The target is a DUF86 domain-containing protein from Phaeodactylibacter sp.

Target sequence: MRRKPQDKERLEHILEAANNIQEFTEGVSYEEYLQNKVLQYAIVKNFEIIGEAAHHLTKELKEKTKDKIEWRKITAFRHILVHDYWMIDFETVWNSKETKLDSLIEEVEKVIAGL

Starting nanobody, numbered sequentially along the chain: QVQLQESGGGLVQAGGSLRLSCAASERIDDSGAMGWFRQGPGKEREFAAAIYILVDITYYADSVKGRFTISRDNDKNTVYLQMNSLKPDDTAVYYCAAIVDEDAPGVNRESKYDYWGQGTQVTVSS

Predicted starting complex, target first:
């Protein structure tokens, strides 16, 4: 991988943003989340960071890892959050955190370790 | 050049249900979206519902939220609009539309849609 330092930095940005979401939601119920606009937008911002960093990963890295990490969905989600900001469905944002985030962290850690 | 064909329109009594279908002549890229717009008598065409294909995220106009459900069958290149609890105000020509570009922002914006069907009439009687 000729661009290893650039891809590694982008992957580290993904991990930092994903870990931020986990930290911000530690001990927070869905009901509490729905009542907390600051938290809602903090989570959205970190999902946008994840998608932006993923967008800038090399095509080589994305092709090599696509069986474990759904890069196209990650960047599509960011695109929706940025471009449809007036229609953000905060239940969908919460569900993405609940169902996708742990797996993303685990797989990105593995990718970084193999660099 | 995608062609869209709506079906399932017709006359239904208020409180009833109807399911619209829209078949695309070819597969819409996963980065795109499909949606439904409607135009009532003497009114401007307005957004009703849309779905982002890759992530299956749905959006609804406030006037139909909770009553209408958009869904799709990827194997058949078909999107559906399940319309429940229909009201006379839902009377309109319903248009299927598609966004085929990866940069598919603003699914509620008519100007963002690349392809349009011919429309199917839905009439809700009291």
């Amino acid at each position: 991988m000729r661009r290893k330092p650039q891809d590694k930095e982008r992957l580290e940005h993904i991990l930092e943003a994903a870990n931020n979401i986990q930290e911000f939601t530690e001990g927070v119920s869905y009901e509490e989340y729905l009542q907390n606009k600051v938290l809602q937008y903090a989570i959205v911002k970190n999902f946008e960071i994840i998608g932006e960093a993923a967008h800038h990963l090399t095509k080589e890295l994305k092709e090599k890892t696509k069986d474990k990490i759904e890069w196209r969905k990650i960047t599509a989600f960011r695109h929706i959050l940025v471009h449809d900001y007036w229609m953000i469905d905060f239940e969908t944002v919460w569900n993405s955190k609940e169902t996708k985030l742990d797996s993303l962290i685990e797989e990105v850690e593995k990718v970084i370790a193999g660099l | 050049q995608v062609q869209l064909q709506e079906s399932g329109g017709g006359l239904v009594q208020a409180g009833g249900s109807l399911r619209l279908s829209c078949a695309a002549s070819e597969r819409i890229d996963d980065s795109g979206a499909m949606g439904w717009f409607r135009q009532g008598p003497g009114k401007e065409r307005e957004f009703a519902a849309a779905i982002y294909i890759l992530v299956d995220i749905t959006y609804y106009a406030d006037s139909v939220k909770g009553r209408f459900t958009i869904s799709r069958d990827n194997d058949k290149n078909t999107v559906y609009l399940q319309m429940n609890s229909l009201k006379p105000d839902d009377t309109a020509v319903y248009y299927c539309a598609a966004i085929v570009d990866e940069d598919a922002p603003g699914v509620n914006r008519e100007s963002k849609y690349d392809y349009w069907g011919q429309g199917t009439q839905v009439t809700v009687s009291s």

All structures and outcomes described here are computational predictions, and none has been checked by experiment.

The first mutant changed the nanobody's Asp30 to Gln in CDR1 and Glu102 to His in CDR3. The starting design had no reliable docking position, so neither residue had known contacts. The mutant ranked worse, and its own placement was too uncertain to show why.

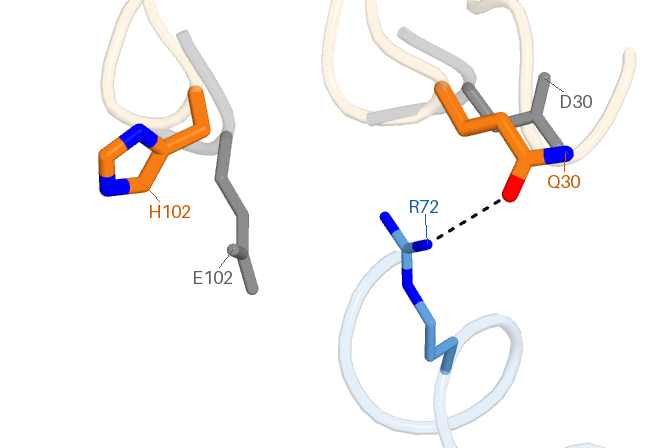
Asp30 to Gln and Glu102 to His with target Arg72; in close-ups, old side chains are gray, new ones orange and target residues blue. These views use one predicted model apiece and draw its polar contacts as dashes; the text follows the consensus of the predictions, so the two can differ.

Asp30 to Gln was next paired with Val55 to Phe in CDR2, again from the unplaced starting design. This was a poorer predicted binder, still without a dependable binding mode.

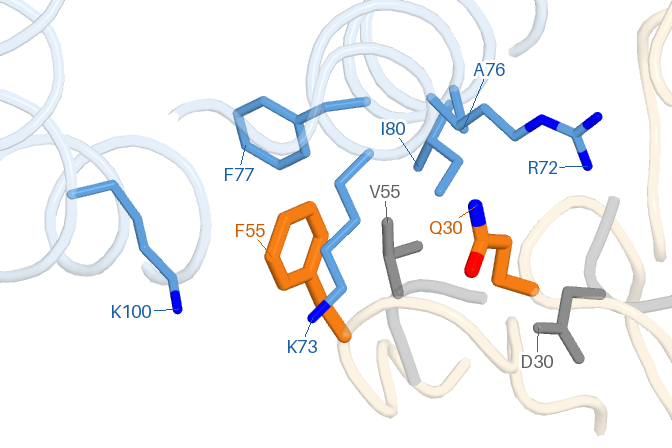
Val55 to Phe and Asp30 to Gln, with target Arg72, Lys73, Ala76 and Phe77.

Asp29 to Leu in CDR1 came with Pro105 to Gly in CDR3, both at positions without assignable contacts. Predicted affinity hardly moved and the docking stayed unresolved, so the starting design remained the current lead.

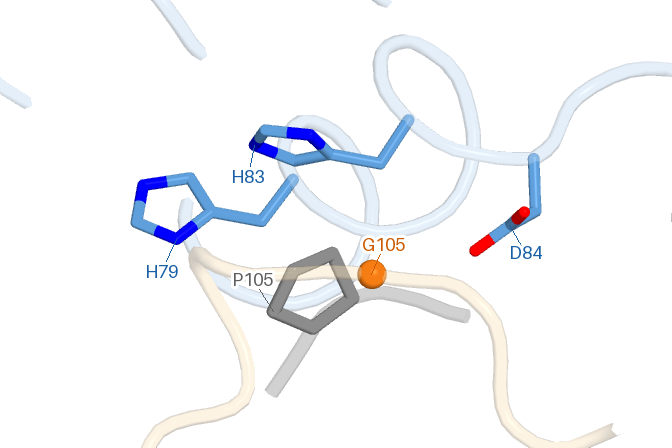
Pro105 to Gly, with target His79, His83 and Asp84.

Another mutant of the unplaced start combined Tyr59 to Phe in CDR2 with Pro105 to His. It ranked far better and became the current lead. The nanobody now docked convincingly, with Phe59 against target Ile80 and Met87, and His105 against target His83. Shedding a hydroxyl may have suited that hydrophobic patch, and histidine offered a ring to meet His83, but their contributions could not be separated.

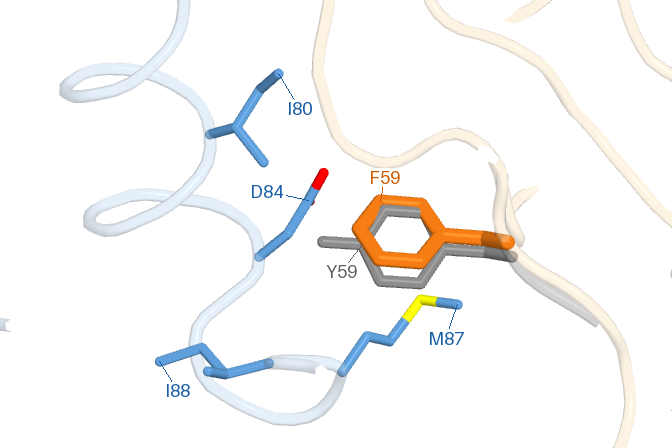
Tyr59 to Phe, with target Ile80, Asp84, Met87 and Ile88.

Ile57 to Thr in CDR2 altered a residue resting on target Phe77 and Thr92, while Gly106 to Ser in CDR3 altered one whose backbone hydrogen-bonded to target Asp84. Predicted affinity fell sharply, and the defined binding mode was lost. Threonine may have covered Phe77 poorly, or the loop may have needed glycine's flexibility.

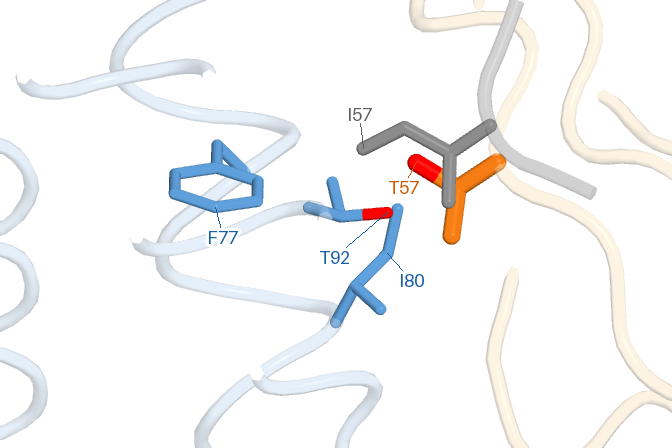
Ile57 to Thr, with target Phe77, Ile80 and Thr92.

Next came Tyr52 to Leu in CDR2 and Asp103 to Asn in CDR3. The tyrosine had touched target Ile80 and hydrogen-bonded to Asp84, and the aspartate had lain against target His79. The pair was expected to hurt binding. Both replacements kept the packing, but leucine could not bond to Asp84, the likeliest cost.

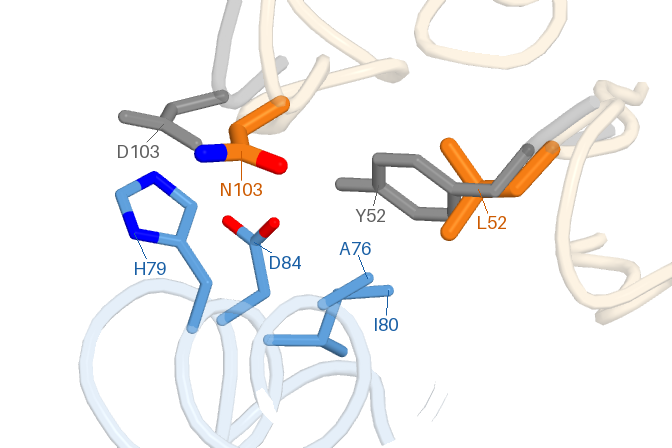
Tyr52 to Leu and Asp103 to Asn, with target His79, Ile80 and Asp84.

Phe59 to Thr replaced the ring lying on target Ile80 and Met87, and Glu110 to Pro changed a CDR3 residue with no persistent target contact. The result was a much better predicted binder, and both substitutions were carried forward. Thr59 still touched Met87 and added a hydrogen bond to its backbone, while the nanobody's Val55 reached target Ala76 and its Val107 reached Met87. The small polar side chain probably allowed closer seating, although proline could also have helped by stiffening CDR3.

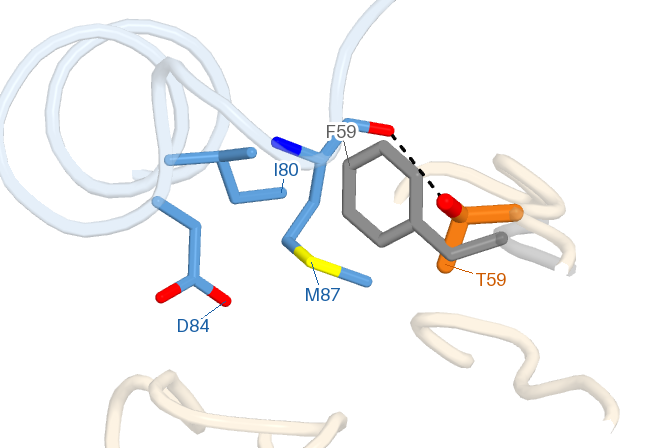
Phe59 to Thr, with target Ile80, Asp84 and Met87.

Tyr52 to Lys and Gly106 to His then changed two residues that hydrogen-bonded to target Asp84, the tyrosine also leaning on Asp84 and Ile80. This mutant ranked far worse than the current lead and could not be reliably docked. A positive charge near the aspartate apparently did not compensate for losing the phenol ring, the glycine, or both.

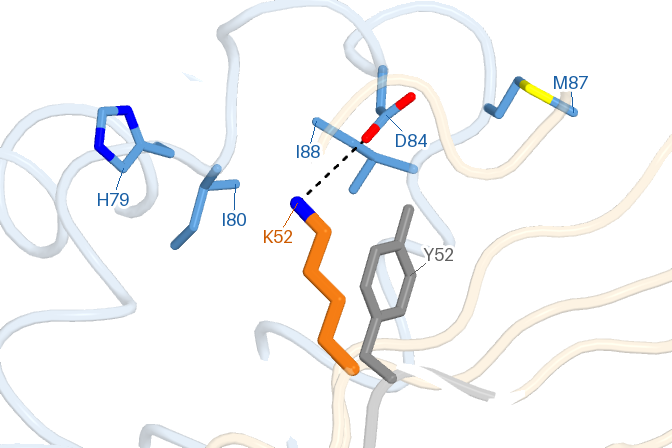
Tyr52 to Lys, with target Ile80, Asp84 and Met87.

Val55 to Phe was combined with Asp103 to Phe. The valine had sat against target Lys73 and Ala76, and the aspartate had touched target His79 and bonded to it through its main chain. Together they were predicted to impair binding severely. Phe55 exchanged Ala76 for Phe77, and Phe103 spread across target Arg72, Thr75, Ala76 and His79 but lost the hydrogen bond. The nanobody's Leu54 also left Arg72, suggesting that the bulky rings displaced the loops.

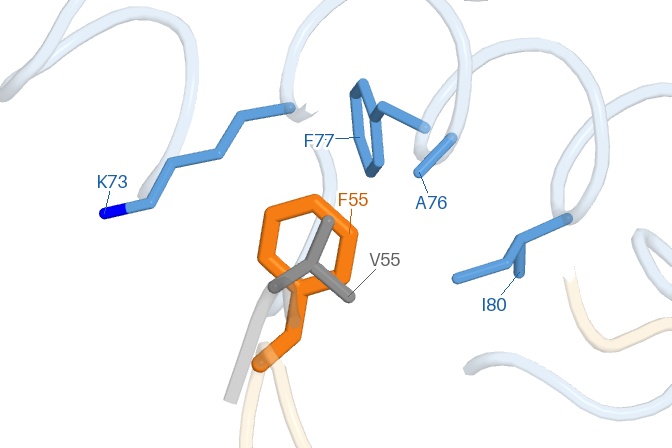
Val55 to Phe, with target Lys73, Ala76 and Phe77.

Asp30 to Met, at a position that only grazed target Arg72, accompanied Tyr52 to Phe, which removed the hydroxyl bonded to target Asp84. Predicted affinity dropped steeply. Met30 remained peripheral, while Phe52 kept Ile80 but lost Asp84. The nanobody's Val55 also slipped off target Ala76, and its His105 lost a hydrogen bond to target His79. As with leucine at 52, the missing hydroxyl was the more plausible cause.

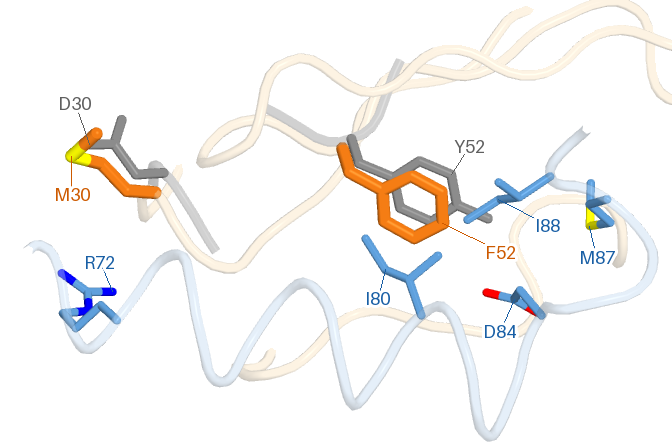
Tyr52 to Phe and Asp30 to Met, with target Arg72, Ile80 and Asp84.

Leu54 to Phe enlarged a CDR2 residue lying along target Arg72 and Lys73, and Gly106 to Val added a side chain at the backbone link to target Asp84. This was a far poorer predicted binder. Val106 preserved that link and the nanobody's Glu102 gained a salt bridge to Arg72, but Phe54 lost Lys73 and His105 lost its bond to target His79. Added bulk at either position may have shifted the fit.

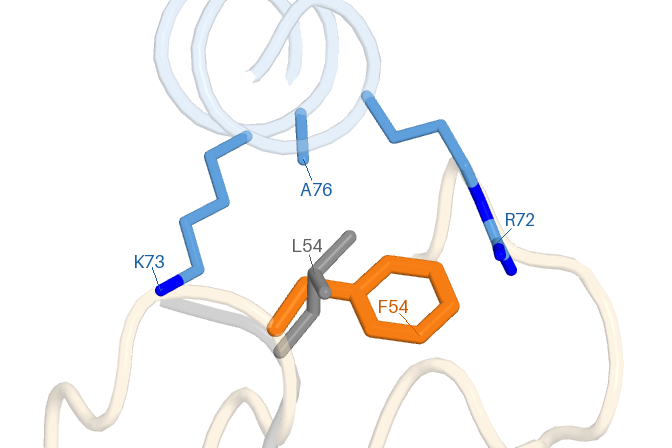
Leu54 to Phe, with target Arg72, Lys73 and Ala76.

Thr59 to Leu and His105 to Tyr replaced two hydrogen-bonding residues. The threonine had bonded to and touched target Met87, and the histidine had bonded to target His79 while resting on His83. The mutant ranked worse. Leu59 contacted Met87 and Ile88, and Tyr105 contacted both histidines, but neither hydrogen bond survived. The nanobody's Val55 and Val107 also lost target Ala76 and Met87, respectively. Packing alone seemed an inadequate replacement.

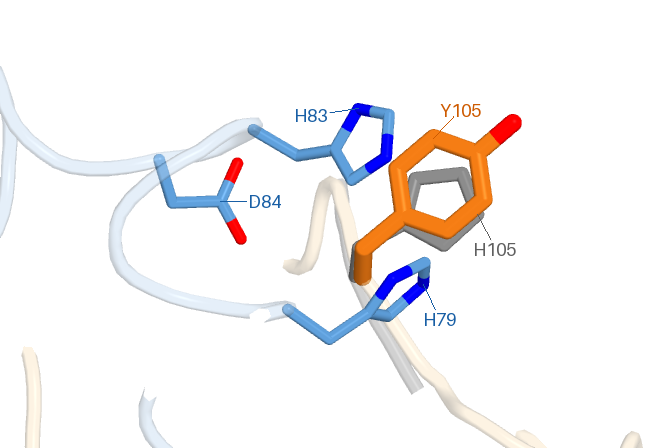
His105 to Tyr, with target His79, His83 and Asp84.

Leu54 to Asp put an acid where leucine had met target Arg72 and Lys73, alongside Gly106 to Asn at the link to target Asp84. Predicted affinity fell a long way. Asp54 formed a salt bridge with Arg72 but gave up Lys73, and Asn106 kept the backbone bond. The Val55 contact with target Ala76 and the His105 bond to target His79 disappeared. Every replacement of Gly106 had accompanied a large predicted loss, implicating the glycine, though it was never changed alone.

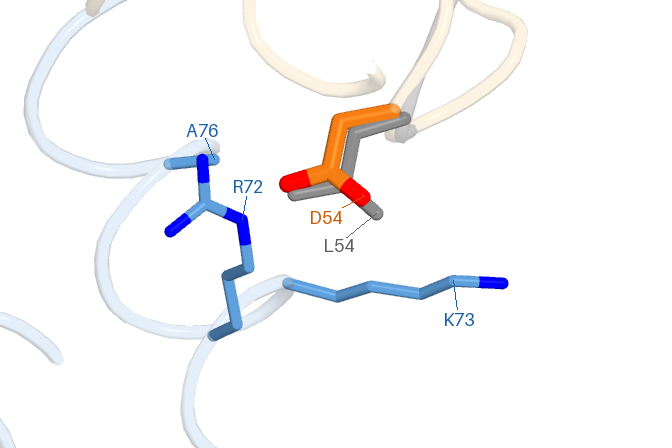
Leu54 to Asp, with target Arg72, Lys73 and Ala76.

Asp103 to Arg reversed the charge of the residue touching target His79, and Arg109 to Ile changed a CDR3 position with no lasting contact. Predicted binding was essentially unchanged, and the current lead was kept. Arg103 retained both the packing and the backbone bond to His79, while Ile109 made no stable contact. Charge at 103 therefore seemed to matter little.

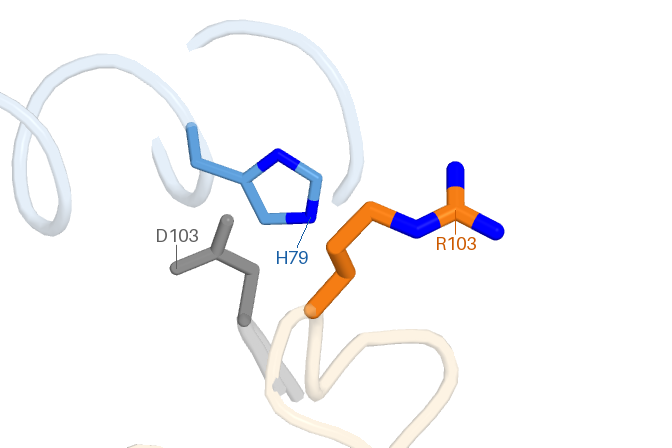
Asp103 to Arg, with target His79.

Thr59 to Arg and, in CDR3, Asn108 to Tyr enlarged two residues touching target Met87, the threonine also bonding to its backbone. This mutant ranked much worse. Tyr108 gained packing and a hydrogen bond with target Trp86, which the nanobody's Arg109 also reached, but Arg59 only brushed its neighbors and lost the backbone bond. The nanobody's Phe47 and Val107 came off Met87, and Tyr52 no longer leaned on target Asp84. The larger side chains probably crowded the cluster around the methionine.

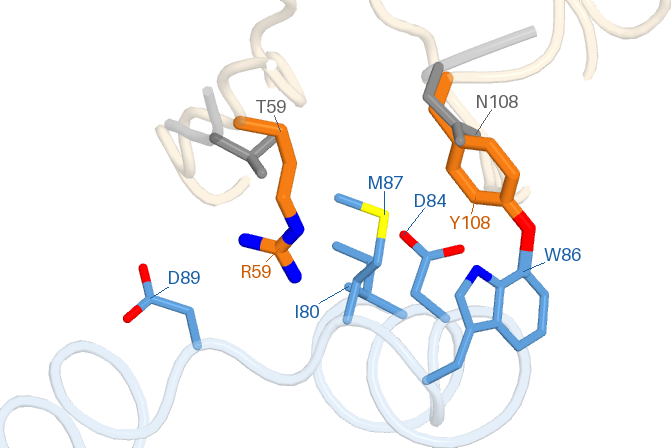
Asn108 to Tyr and Thr59 to Arg, with target Asp84, Trp86 and Met87.

Ile28 to Thr, at a CDR1 position with no regular target contact, was paired with Asp103 to Leu, beside target His79. The pair was predicted to improve binding and was retained. Thr28 made no steady contact, whereas Leu103 kept the backbone bond and covered target Thr75, Ala76 and His79. The nanobody's Val55 also reached target Phe77, Glu102 formed a salt bridge with target Arg72, and His105 settled against His79. Leucine was the likelier contributor, apparently filling this helical surface without the disruption seen in the phenylalanine mutant.

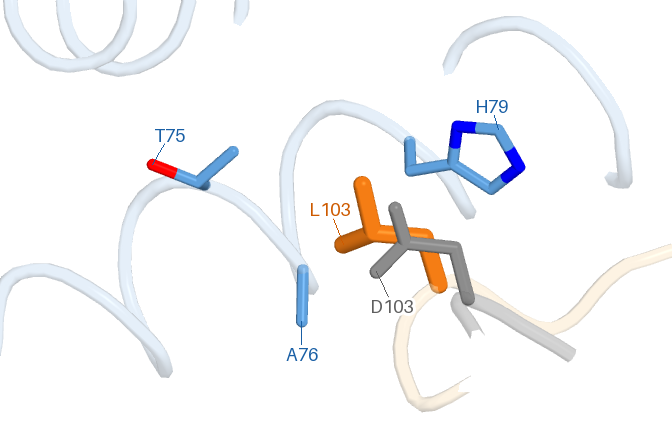
Asp103 to Leu, with target Thr75, Ala76 and His79.

That mutant was the best overall, ranking far better than the start and having a confidently modelled interface. It carried Ile28 to Thr, Tyr59 to Thr, Asp103 to Leu, Pro105 to His and Glu110 to Pro.

Final sequence: QVQLQESGGGLVQAGGSLRLSCAASERTDDSGAMGWFRQGPGKEREFAAAIYILVDITTYADSVKGRFTISRDNDKNTVYLQMNSLKPDDTAVYYCAAIVDELAHGVNRPSKYDYWGQGTQVTVSS

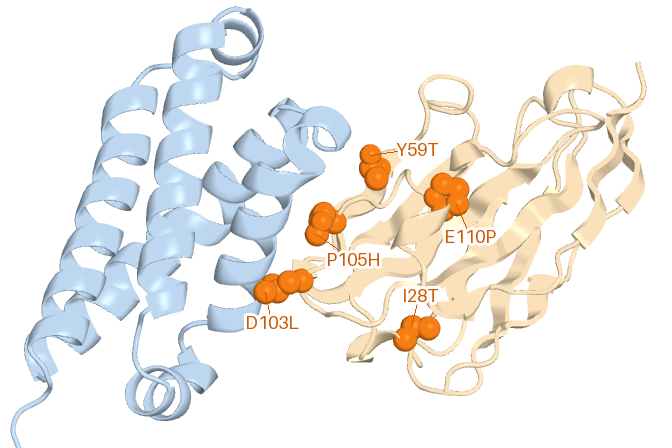
The final complex, with the target pale blue, the nanobody pale orange and side chains that differ from the start as orange spheres.

The predictions favor a binder whose CDR2 and CDR3 cover the target's largely helical surface from Arg72 to Thr92, although paired substitutions leave each individual preference an inference. Target Asp84 is best served by hydrogen bonds from the nanobody's Tyr52 and the backbones of Gly106 and Val107. Target Met87 calls for a small hydrogen-bonding residue, Thr59, with the nanobody's framework Phe47, Val107 and Asn108 close around it. Target His79 and His83 suit a ring that can also hydrogen-bond, His105. Moderate aliphatic side chains at binder positions 54, 55, 57 and 103 cover the rest of the face, with Glu102 pairing with target Arg72.

The models argue against removing the Tyr52 hydroxyl, replacing Gly106, introducing aromatic bulk at 54 or 55, or crowding target Met87. They also caution against gaining a new salt bridge or broader contact at the expense of the hydrogen bonds to target His79, Asp84 and Met87.